The target is a RelE/ParE family toxin of an Actinomycetes type II toxin-antitoxin system, possibly just one domain of it. Its binding site is a largely helical surface with adjoining loops and strands, including a stretch near the N-terminus. The binder is an antibody Fv.

Target sequence: MSDAWTWHFNPDFDHVAAGLPLEVVSEVERLAEQLAVLGDTAAAAGRGSSHGDGLRTLDIFGGRGFFVYIAMDRMRMIFIVRVVWPH

Starting Fv: VH: QVQLVQSGAEVKKPGASVKVSCKASGYNLDGYGFNWVRQAPRQGLEWMGMILWKFGIARYAQKFKDRVTMTRDTSTSTVYMELSSLRSEDTAVYYCARRSVRPRALRYTDYWGQGTLVTVSS VL: DIVMTQTPLSLSVTPGQPASISCRSSESLLNDKGLTYLYWYLHKPGQPPQLLIYLVSNRFSGVPDRFSGSGSGTDFTLKISRVEAEDVGVYYCMQSLVVPYTFGGGTKVEIK

In silico complex, binder last:
């Protein structure tokens, strides 16, 4: 079994990222690749949710937006579940 | 001009620690990380771990996990590798090397520091 | 850990002649997005290692076109079409799919 980590929009690109500026999508994808490289340490890159549900948040463009991800250790997958760009 | 400049050679006794620095210049560090790779005398290259610049978070080879710490200092554009509980088998040249982390940039390691000889002898 | 096995351990090559180096991985180096994470490095005497080939077959900037890489899955080859004196050193294959990243044992290339 490969131990390689992958990243994905969940449920898919259209639900998470459709309609966003290309530069925003590109930045999310750039950071998602870094999270996959971090693998089992990826959760430490983001700040935690107050709900304790494993969701993590990373700022983009100095806090002008952010995205929410979860690192699924058993699956070796990073799921990008929400992007917030209020501009 | 990408440059990675490492600290100088060190001589250590068994049981001591060593901290090697690697100062980066000439590029935007946010899209990159640093591998640490060593080569013992008459041996091949051995990956020890990496640190991602943006997050300051490392991943280690299991072999070194209990003895190695990798850190960064954003104010000086410097990464560090500290190896503790040194043994004679840790005598090697230690390299820092820049790695790409862009999605299609392909995880390659392209620029290497000059190397730091660490000698562990009683 | 993915074991990388290189052959031969050494080559002695007449200048201008071709050289070929084999690298085999214990697991496929292909990821879920169709990329194969296999790299070739040259470690010349007195210098740090330098990247030659990334993702199986792509020459890094400044690498002469006499260097070529090929292969898929678990079997990979580095070829030097005409070996020159400056090509002397130890060649390593390396995988970056799975931590720990691993190198082959090296192939020493010498001019005879």
């Amino acid at each position: 079994m490969s131990d390689a980590w992958t990243w994905h929009f969940n449920p898919d690109f259209d639900h998470v990222a459709a309609g966003l500026p290309l530069e925003v999508v590109s930045e999310v994808e750039r950071l998602a690749e870094q999270l996959a490289v971090l693998g089992d340490t990826a959760a430490a890159a983001g700040r935690g949710s107050s709900h304790g549900d494993g969701l993590r948040t990373l700022d983009i463009f100095g806090g002008r937006g952010f995205f929410v991800y979860i690192a699924m250790d058993r699956m070796r997958m990073i799921f990008i579940v929400r992007v917030v760009w209020p501009h | 001009q990408v440059q990675l400049v490492q600290s100088g050679a060190e001589v250590k006794k068994p049981g001591a620690s060593v901290k090697v620095s690697c100062k980066a210049s000439g590029y935007n560090l946010d899209g990159y990380g640093f591998n640490w790779v060593r080569q013992a005398p008459r041996q091949g290259l051995e990956w020890m771990g990496m640190i991602l610049w943006k997050f300051g978070i490392a991943r280690y080879a299991q072999k070194f996990k209990d003895r190695v710490t990798m850190t960064r200092d954003t104010s000086t554009s410097t990464v560090y590798m500290e190896l503790s509980s040194l043994r004679s088998e840790d005598t090697a040249v230690y390299y820092c090397a820049r790695r790409s982390v862009r999605p299609r940039a392909l995880r390659y390691t392209d620029y290497w520091g000059q190397g730091t000889l660490v000698t562990v002898s009683s | 850990d993915i074991v990388m096995t290189q052959t031969p351990l050494s080559l002695s090559v007449t200048p201008g002649q071709p050289a070929s180096i084999s690298c085999r991985s214990s697991e496929s180096l292909l990821n879920d997005k169709g990329l194969t994470y296999l790299y070739w490095y040259l470690h010349k005497p007195g210098q740090p290692p330098q990247l030659l080939i990334y993702l199986v077959s792509n020459r890094f900037s400044g690498v002469p076109d006499r260097f070529s890489g090929s292969g898929s899955g678990t079997d990979f080859t580095l070829k030097i079409s005409r070996v020159e004196a400056e090509d002397v050193g130890v060649y390593y294959c390396m995988q970056s799919l799975v931590v720990p990243y691993t190198f082959g044992g090296g192939t020493k290339v010498e001019i005879k």

Heavy and light chain residues carry the prefixes H: and L:, and target residues carry none. Numbering runs sequentially along each chain, without an antibody scheme. All structures, and every gain or loss in binding, are computed predictions that no experiment has checked.

In the starting model, CDR-H2 lies against L31, Q34, V37, L38, D40, A44, A45 and L58. CDR-H3 meets R30, E33 and Q34, while CDR-L1 and CDR-L3 cover D3, A4, T6 and W7. Each round tests a mutation on the parent, the best design so far.

## Round 1: H:A105S

H:A105S, in CDR-H3, ranks about level with the parent. The alanine has no consistent target contact, whereas serine rests against E33 and hydrogen bonds to it. The new bond may only repay the cost of taking both polar groups out of water. The mutation is not kept.

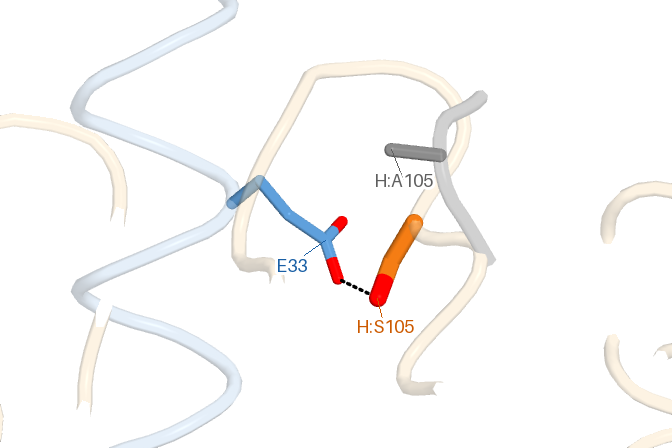
H:A105S beside E33, with the old binder overlaid on the new pose, the old side chain gray, the new one orange and the target blue. These views use one predicted model apiece and draw its polar contacts as dashes; the text follows the consensus of the predictions, so the two can differ.

## Round 2: H:G31A

H:G31A, in CDR-H1, leaves predicted binding essentially unchanged. Glycine and alanine both merely graze R30, so the added methyl group seems to find little to cover. H:P103 gains a contact with E29, to no evident benefit, and the parent stays.

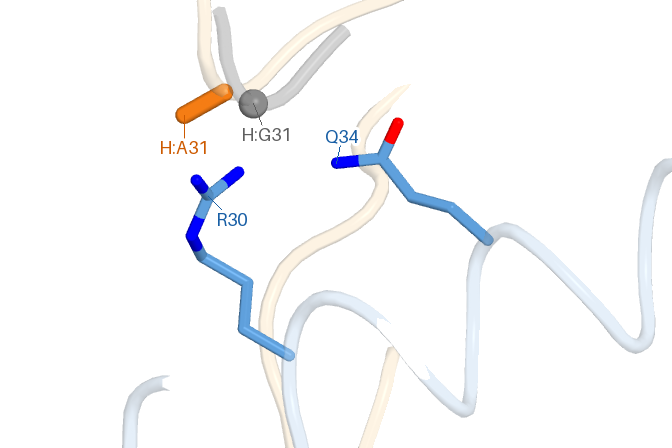
H:G31A near R30 and Q34.

## Round 3: H:R107N

In CDR-H3, H:R107N performs much like the parent in silico and is not kept. The shorter, neutral asparagine gives up the salt bridge to E33, and L:K33 loses its hydrogen bond to the W7 backbone. Meanwhile H:D30 forms a salt bridge with R30, H:V101 meets E33 and H:P103 meets E29. Either these changes offset one another or the original salt bridge contributes little.

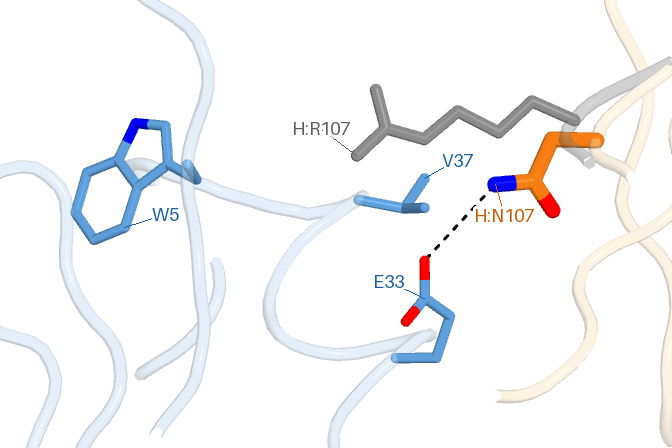
H:R107N with W5, E33 and V37.

## Round 4: L:E27T

L:E27T, in CDR-L1, makes no appreciable difference to the ranking. Glutamate only brushes S2, and threonine has no lasting contact. This position appears too peripheral for its charge to matter, and the parent is retained.

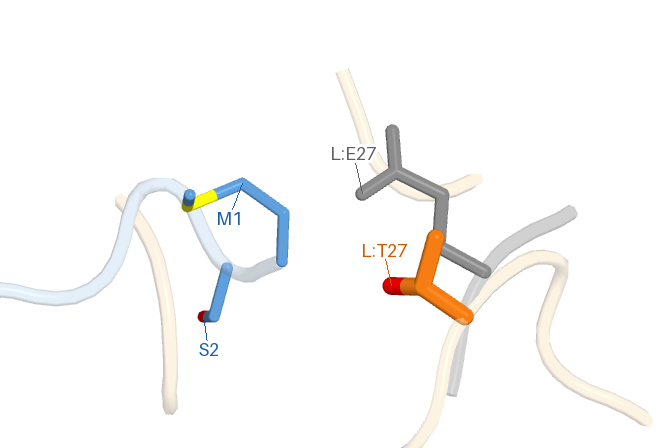
L:E27T near M1 and S2.

## Round 5: L:D32S

L:D32S, also in CDR-L1, is predicted to bind about as well as the parent. Aspartate sits against T6, which the smaller serine scarcely reaches. A salt bridge appears between H:D30 and R30 and may compensate. The aspartate stays.

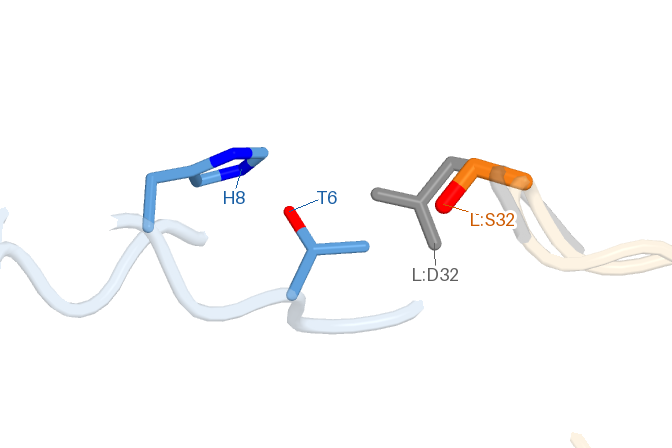
L:D32S beside T6 and H8.

## Round 6: H:R59T

H:R59T, in CDR-H2, is predicted to diminish binding sharply and is rejected. The arginine hydrogen bonds to the backbones of V37 and L38, lies against L38 and forms a salt bridge with D40. Threonine has neither the reach nor the charge to do likewise, which probably explains the loss. The variant cannot be placed reliably on the target, so its contacts are unknown.

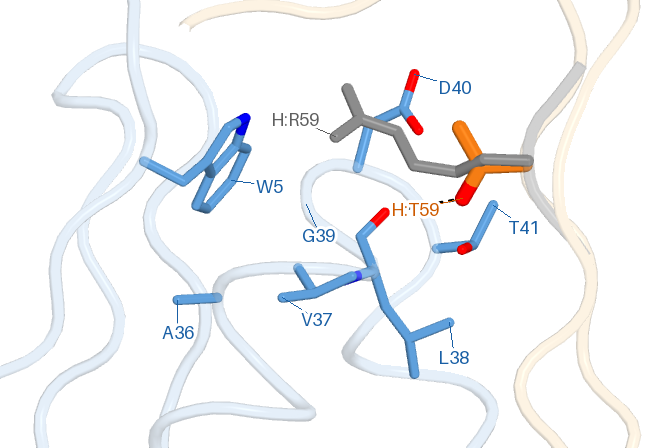
H:R59T with W5 and the stretch from A36 to T41.

## Round 7: L:V98R

L:V98R, in CDR-L3, gives a poorer predicted binder. Arginine keeps the valine's contacts with D3 and A4 and adds packing and a backbone hydrogen bond at S2. Elsewhere, the salt bridge from H:D30 to R30 appears, but L:K33 loses its bond to the W7 backbone. That loss, or the cost of confining a long charged side chain, may outweigh the gains. Valine is retained.

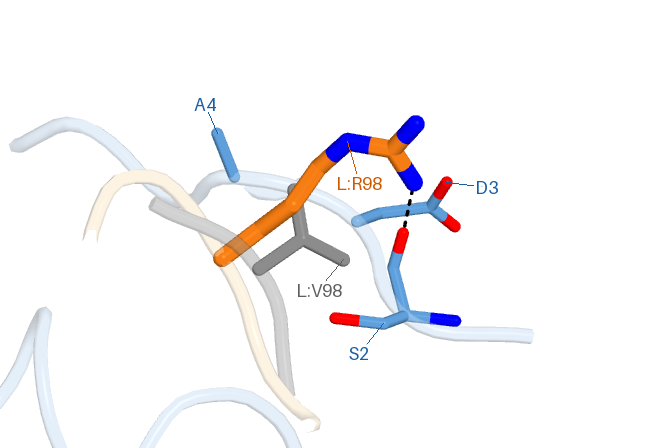
L:V98R against S2, D3 and A4.

## Round 8: H:R59Y

H:R59Y ranks far worse than the parent and is discarded. No trustworthy binding geometry emerges. Tyrosine is large and can donate a hydrogen bond, but its rigid, neutral ring presumably cannot serve both D40 and the V37 and L38 backbones as arginine does.

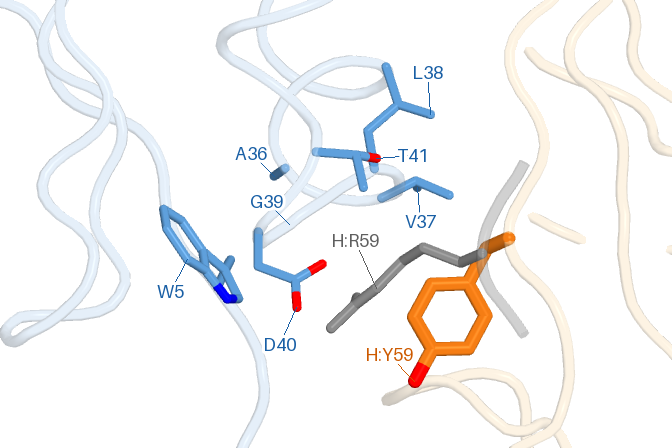
H:R59Y with W5 and residues A36 to T41.

## Round 9: H:R59G

H:R59G underperforms badly in silico and is also discarded. Glycine removes the side chain that engages V37, L38 and D40, and the placement of the Fv is again uncertain. Since small polar, aromatic and absent side chains all fare poorly, the likely common cause is the missing arginine chemistry.

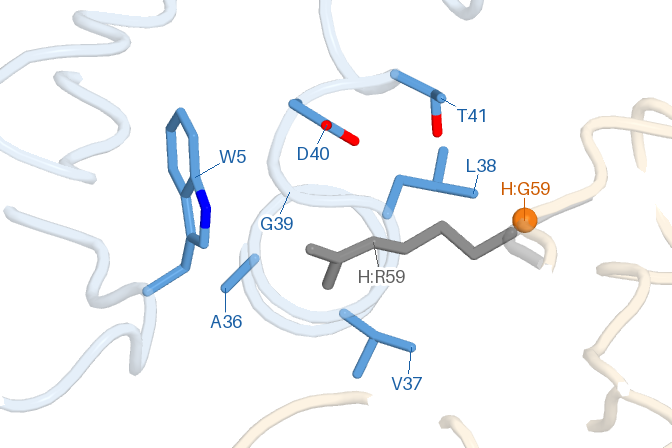
H:R59G overlaid on the parent's pose, with W5 and residues A36 to T41.

## Round 10: H:A58L

H:A58L, in CDR-H2, is predicted to destabilize the complex severely. Alanine makes only glancing contact with T41, and the leucine variant yields no dependable model, so contacts do not explain the drop. Extra bulk between H:I57 and H:R59 might distort the segment that presents them to the target. Alanine stays.

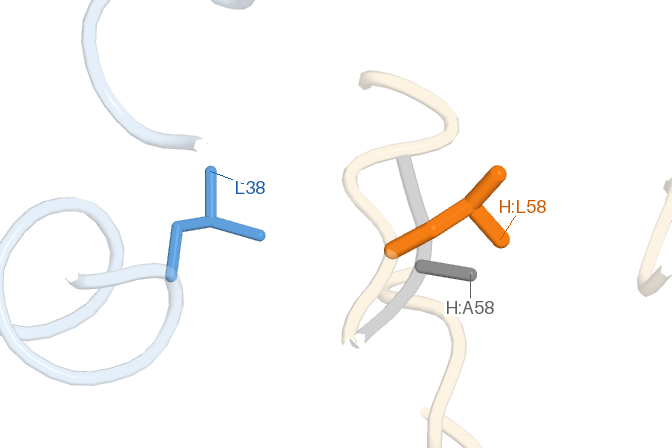
H:A58L overlaid on the parent's pose, near L38.

## Round 11: H:R102G

H:R102G, in CDR-H3, outperforms the parent in silico and is carried forward. Arginine skims E33, and glycine just brushes R30 and E33, so no substantial new contact accounts for the gain. Removing a positive charge near R30 may ease repulsion, or glycine may let the loop adopt a less strained shape.

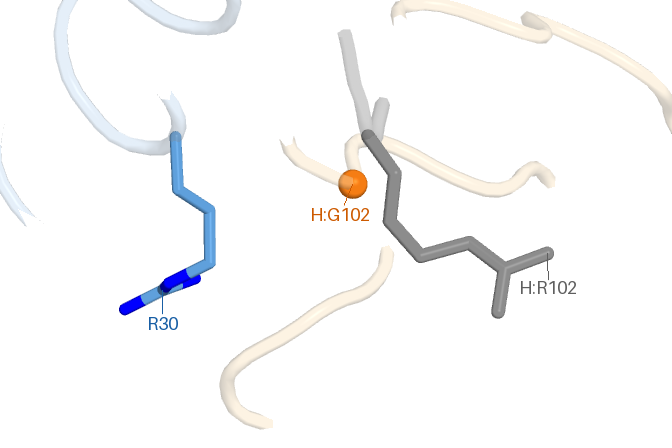
H:R102G near R30.

## Round 12: H:P103W

H:P103W, at the next CDR-H3 position, is predicted to boost binding and joins H:R102G in the parent. Proline rests on R30, while the much larger tryptophan hardly touches it, so direct packing offers no explanation. One possibility is that the loop benefits from losing proline's backbone restraint.

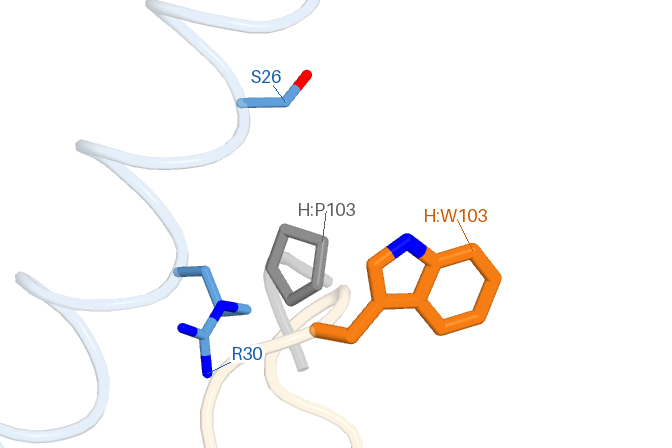
H:P103W near S26 and R30.

## Round 13: H:L52F

The CDR-H2 mutation H:L52F produces a much poorer predicted binder and is dropped. Leucine and phenylalanine both press against Q34, V37 and L38, so the partners alone do not reveal the problem. The broad, rigid ring probably fits this surface less well than a branched aliphatic side chain.

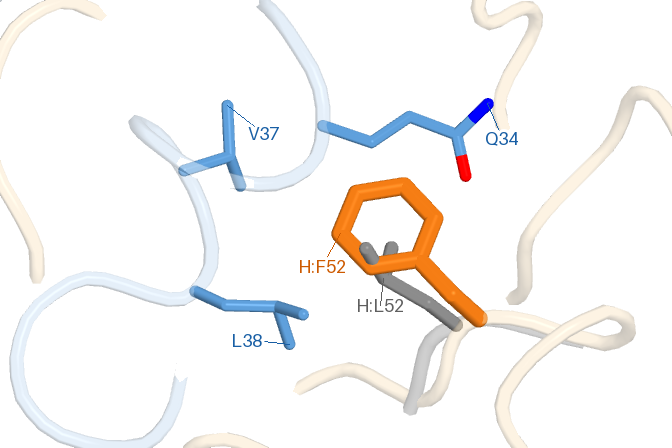
H:L52F against Q34, V37 and L38.

## Round 14: H:F55Y

With H:F55Y, also in CDR-H2, the design ranks far worse. Phenylalanine nestles among Q34, L38, A45 and L58. Tyrosine adds a hydrogen bond to Q34 but loses L58, and H:L52 loses its contact with Q34. Accommodating a hydroxyl in this mostly nonpolar patch seems to cost more than the bond returns. Phenylalanine stays.

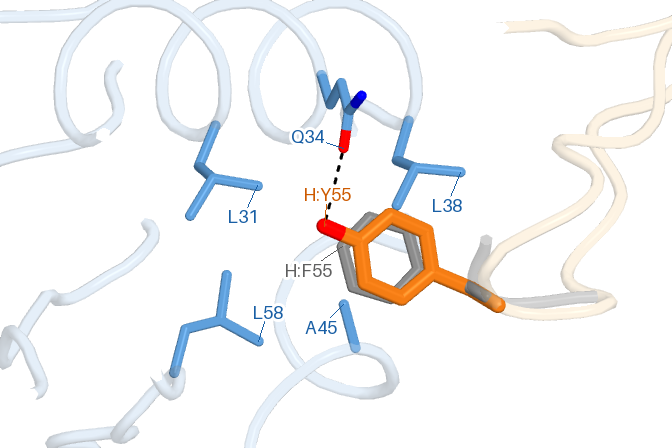
H:F55Y among L31, Q34, L38, A45 and L58.

## Round 15: L:D32S

L:D32S, now made on the H:R102G/H:P103W parent, underperforms by a wide margin in silico and is rejected. Contact with T6 fades as it does in round 5, while hydrogen bonds involving backbone atoms appear between H:D30 and Q34 and between L:E27 and S2. The local change cannot explain why one mutation has two outcomes. The altered CDR-H3 may make the Fv more reliant on this light chain contact, or the predictions may simply vary.

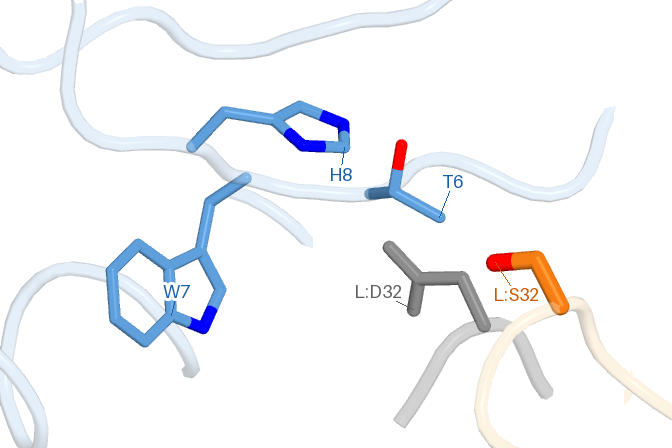
L:D32S with T6, W7 and H8.

## Round 16: H:R99M

H:R99M, at the base of CDR-H3, is predicted to stabilize the complex greatly and is kept. Both side chains only graze V37, but their neighbors change: H:V101 gains a backbone hydrogen bond with Q34, and both H:V101 and H:R107 settle against V37. Replacing a charge with a flexible nonpolar side chain plausibly lets the loop seat more closely on the helix.

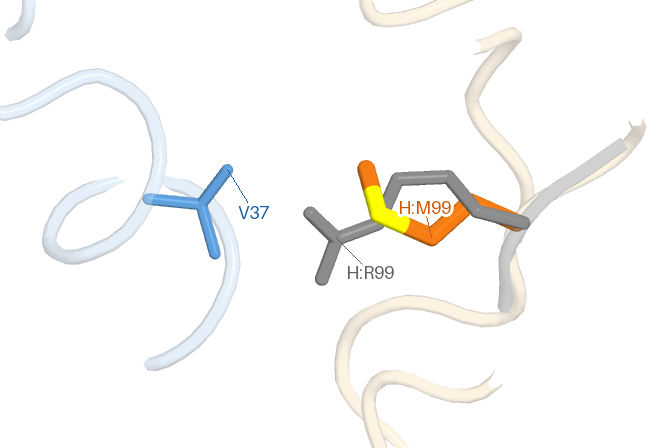
H:R99M near V37.

## What the target favors

The best design overall is H:R99M/H:R102G/H:P103W. It ranks far better than the start, and its interface is modelled with confidence.

Its sequence: VH: QVQLVQSGAEVKKPGASVKVSCKASGYNLDGYGFNWVRQAPRQGLEWMGMILWKFGIARYAQKFKDRVTMTRDTSTSTVYMELSSLRSEDTAVYYCARMSVGWRALRYTDYWGQGTLVTVSS VL: DIVMTQTPLSLSVTPGQPASISCRSSESLLNDKGLTYLYWYLHKPGQPPQLLIYLVSNRFSGVPDRFSGSGSGTDFTLKISRVEAEDVGVYYCMQSLVVPYTFGGGTKVEIK

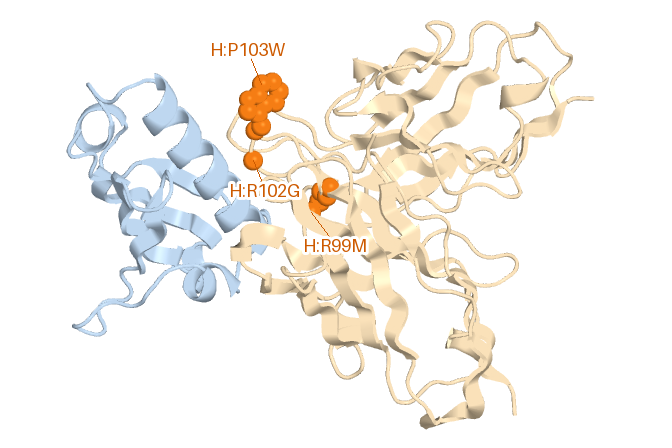
The whole complex, with the target pale blue, the binder pale orange and H:R99M/H:R102G/H:P103W as orange spheres.

The predictions favor an interface built on CDR-H2 and the surface around Q34, V37 and L38. They prefer aliphatic leucine at H:L52, a ring without a hydroxyl at H:F55 and a small side chain at H:A58. At H:R59 they call for a long, positive hydrogen bond donor that reaches both D40 and the target backbone. H:M50, H:K54 and H:I57 add packing, though their alternatives are untested.

In CDR-H3, the favored residues are nonpolar H:M99, flexible H:G102 and H:W103 in place of proline. All barely contact the target and may help by shaping the loop, while H:V101, H:A105 and H:R107 do the packing. On the light chain, the models support keeping L:D32 on T6, L:K33 on W7 and compact L:V98 on D3 and A4.

The predictions argue against replacing H:R59, enlarging H:L52, H:F55 or H:A58, and having arginine in place of H:M99, H:G102 or L:V98. A new hydrogen bond does not by itself ensure better predicted binding, and a mutation tolerated on one parent needs checking again on the next.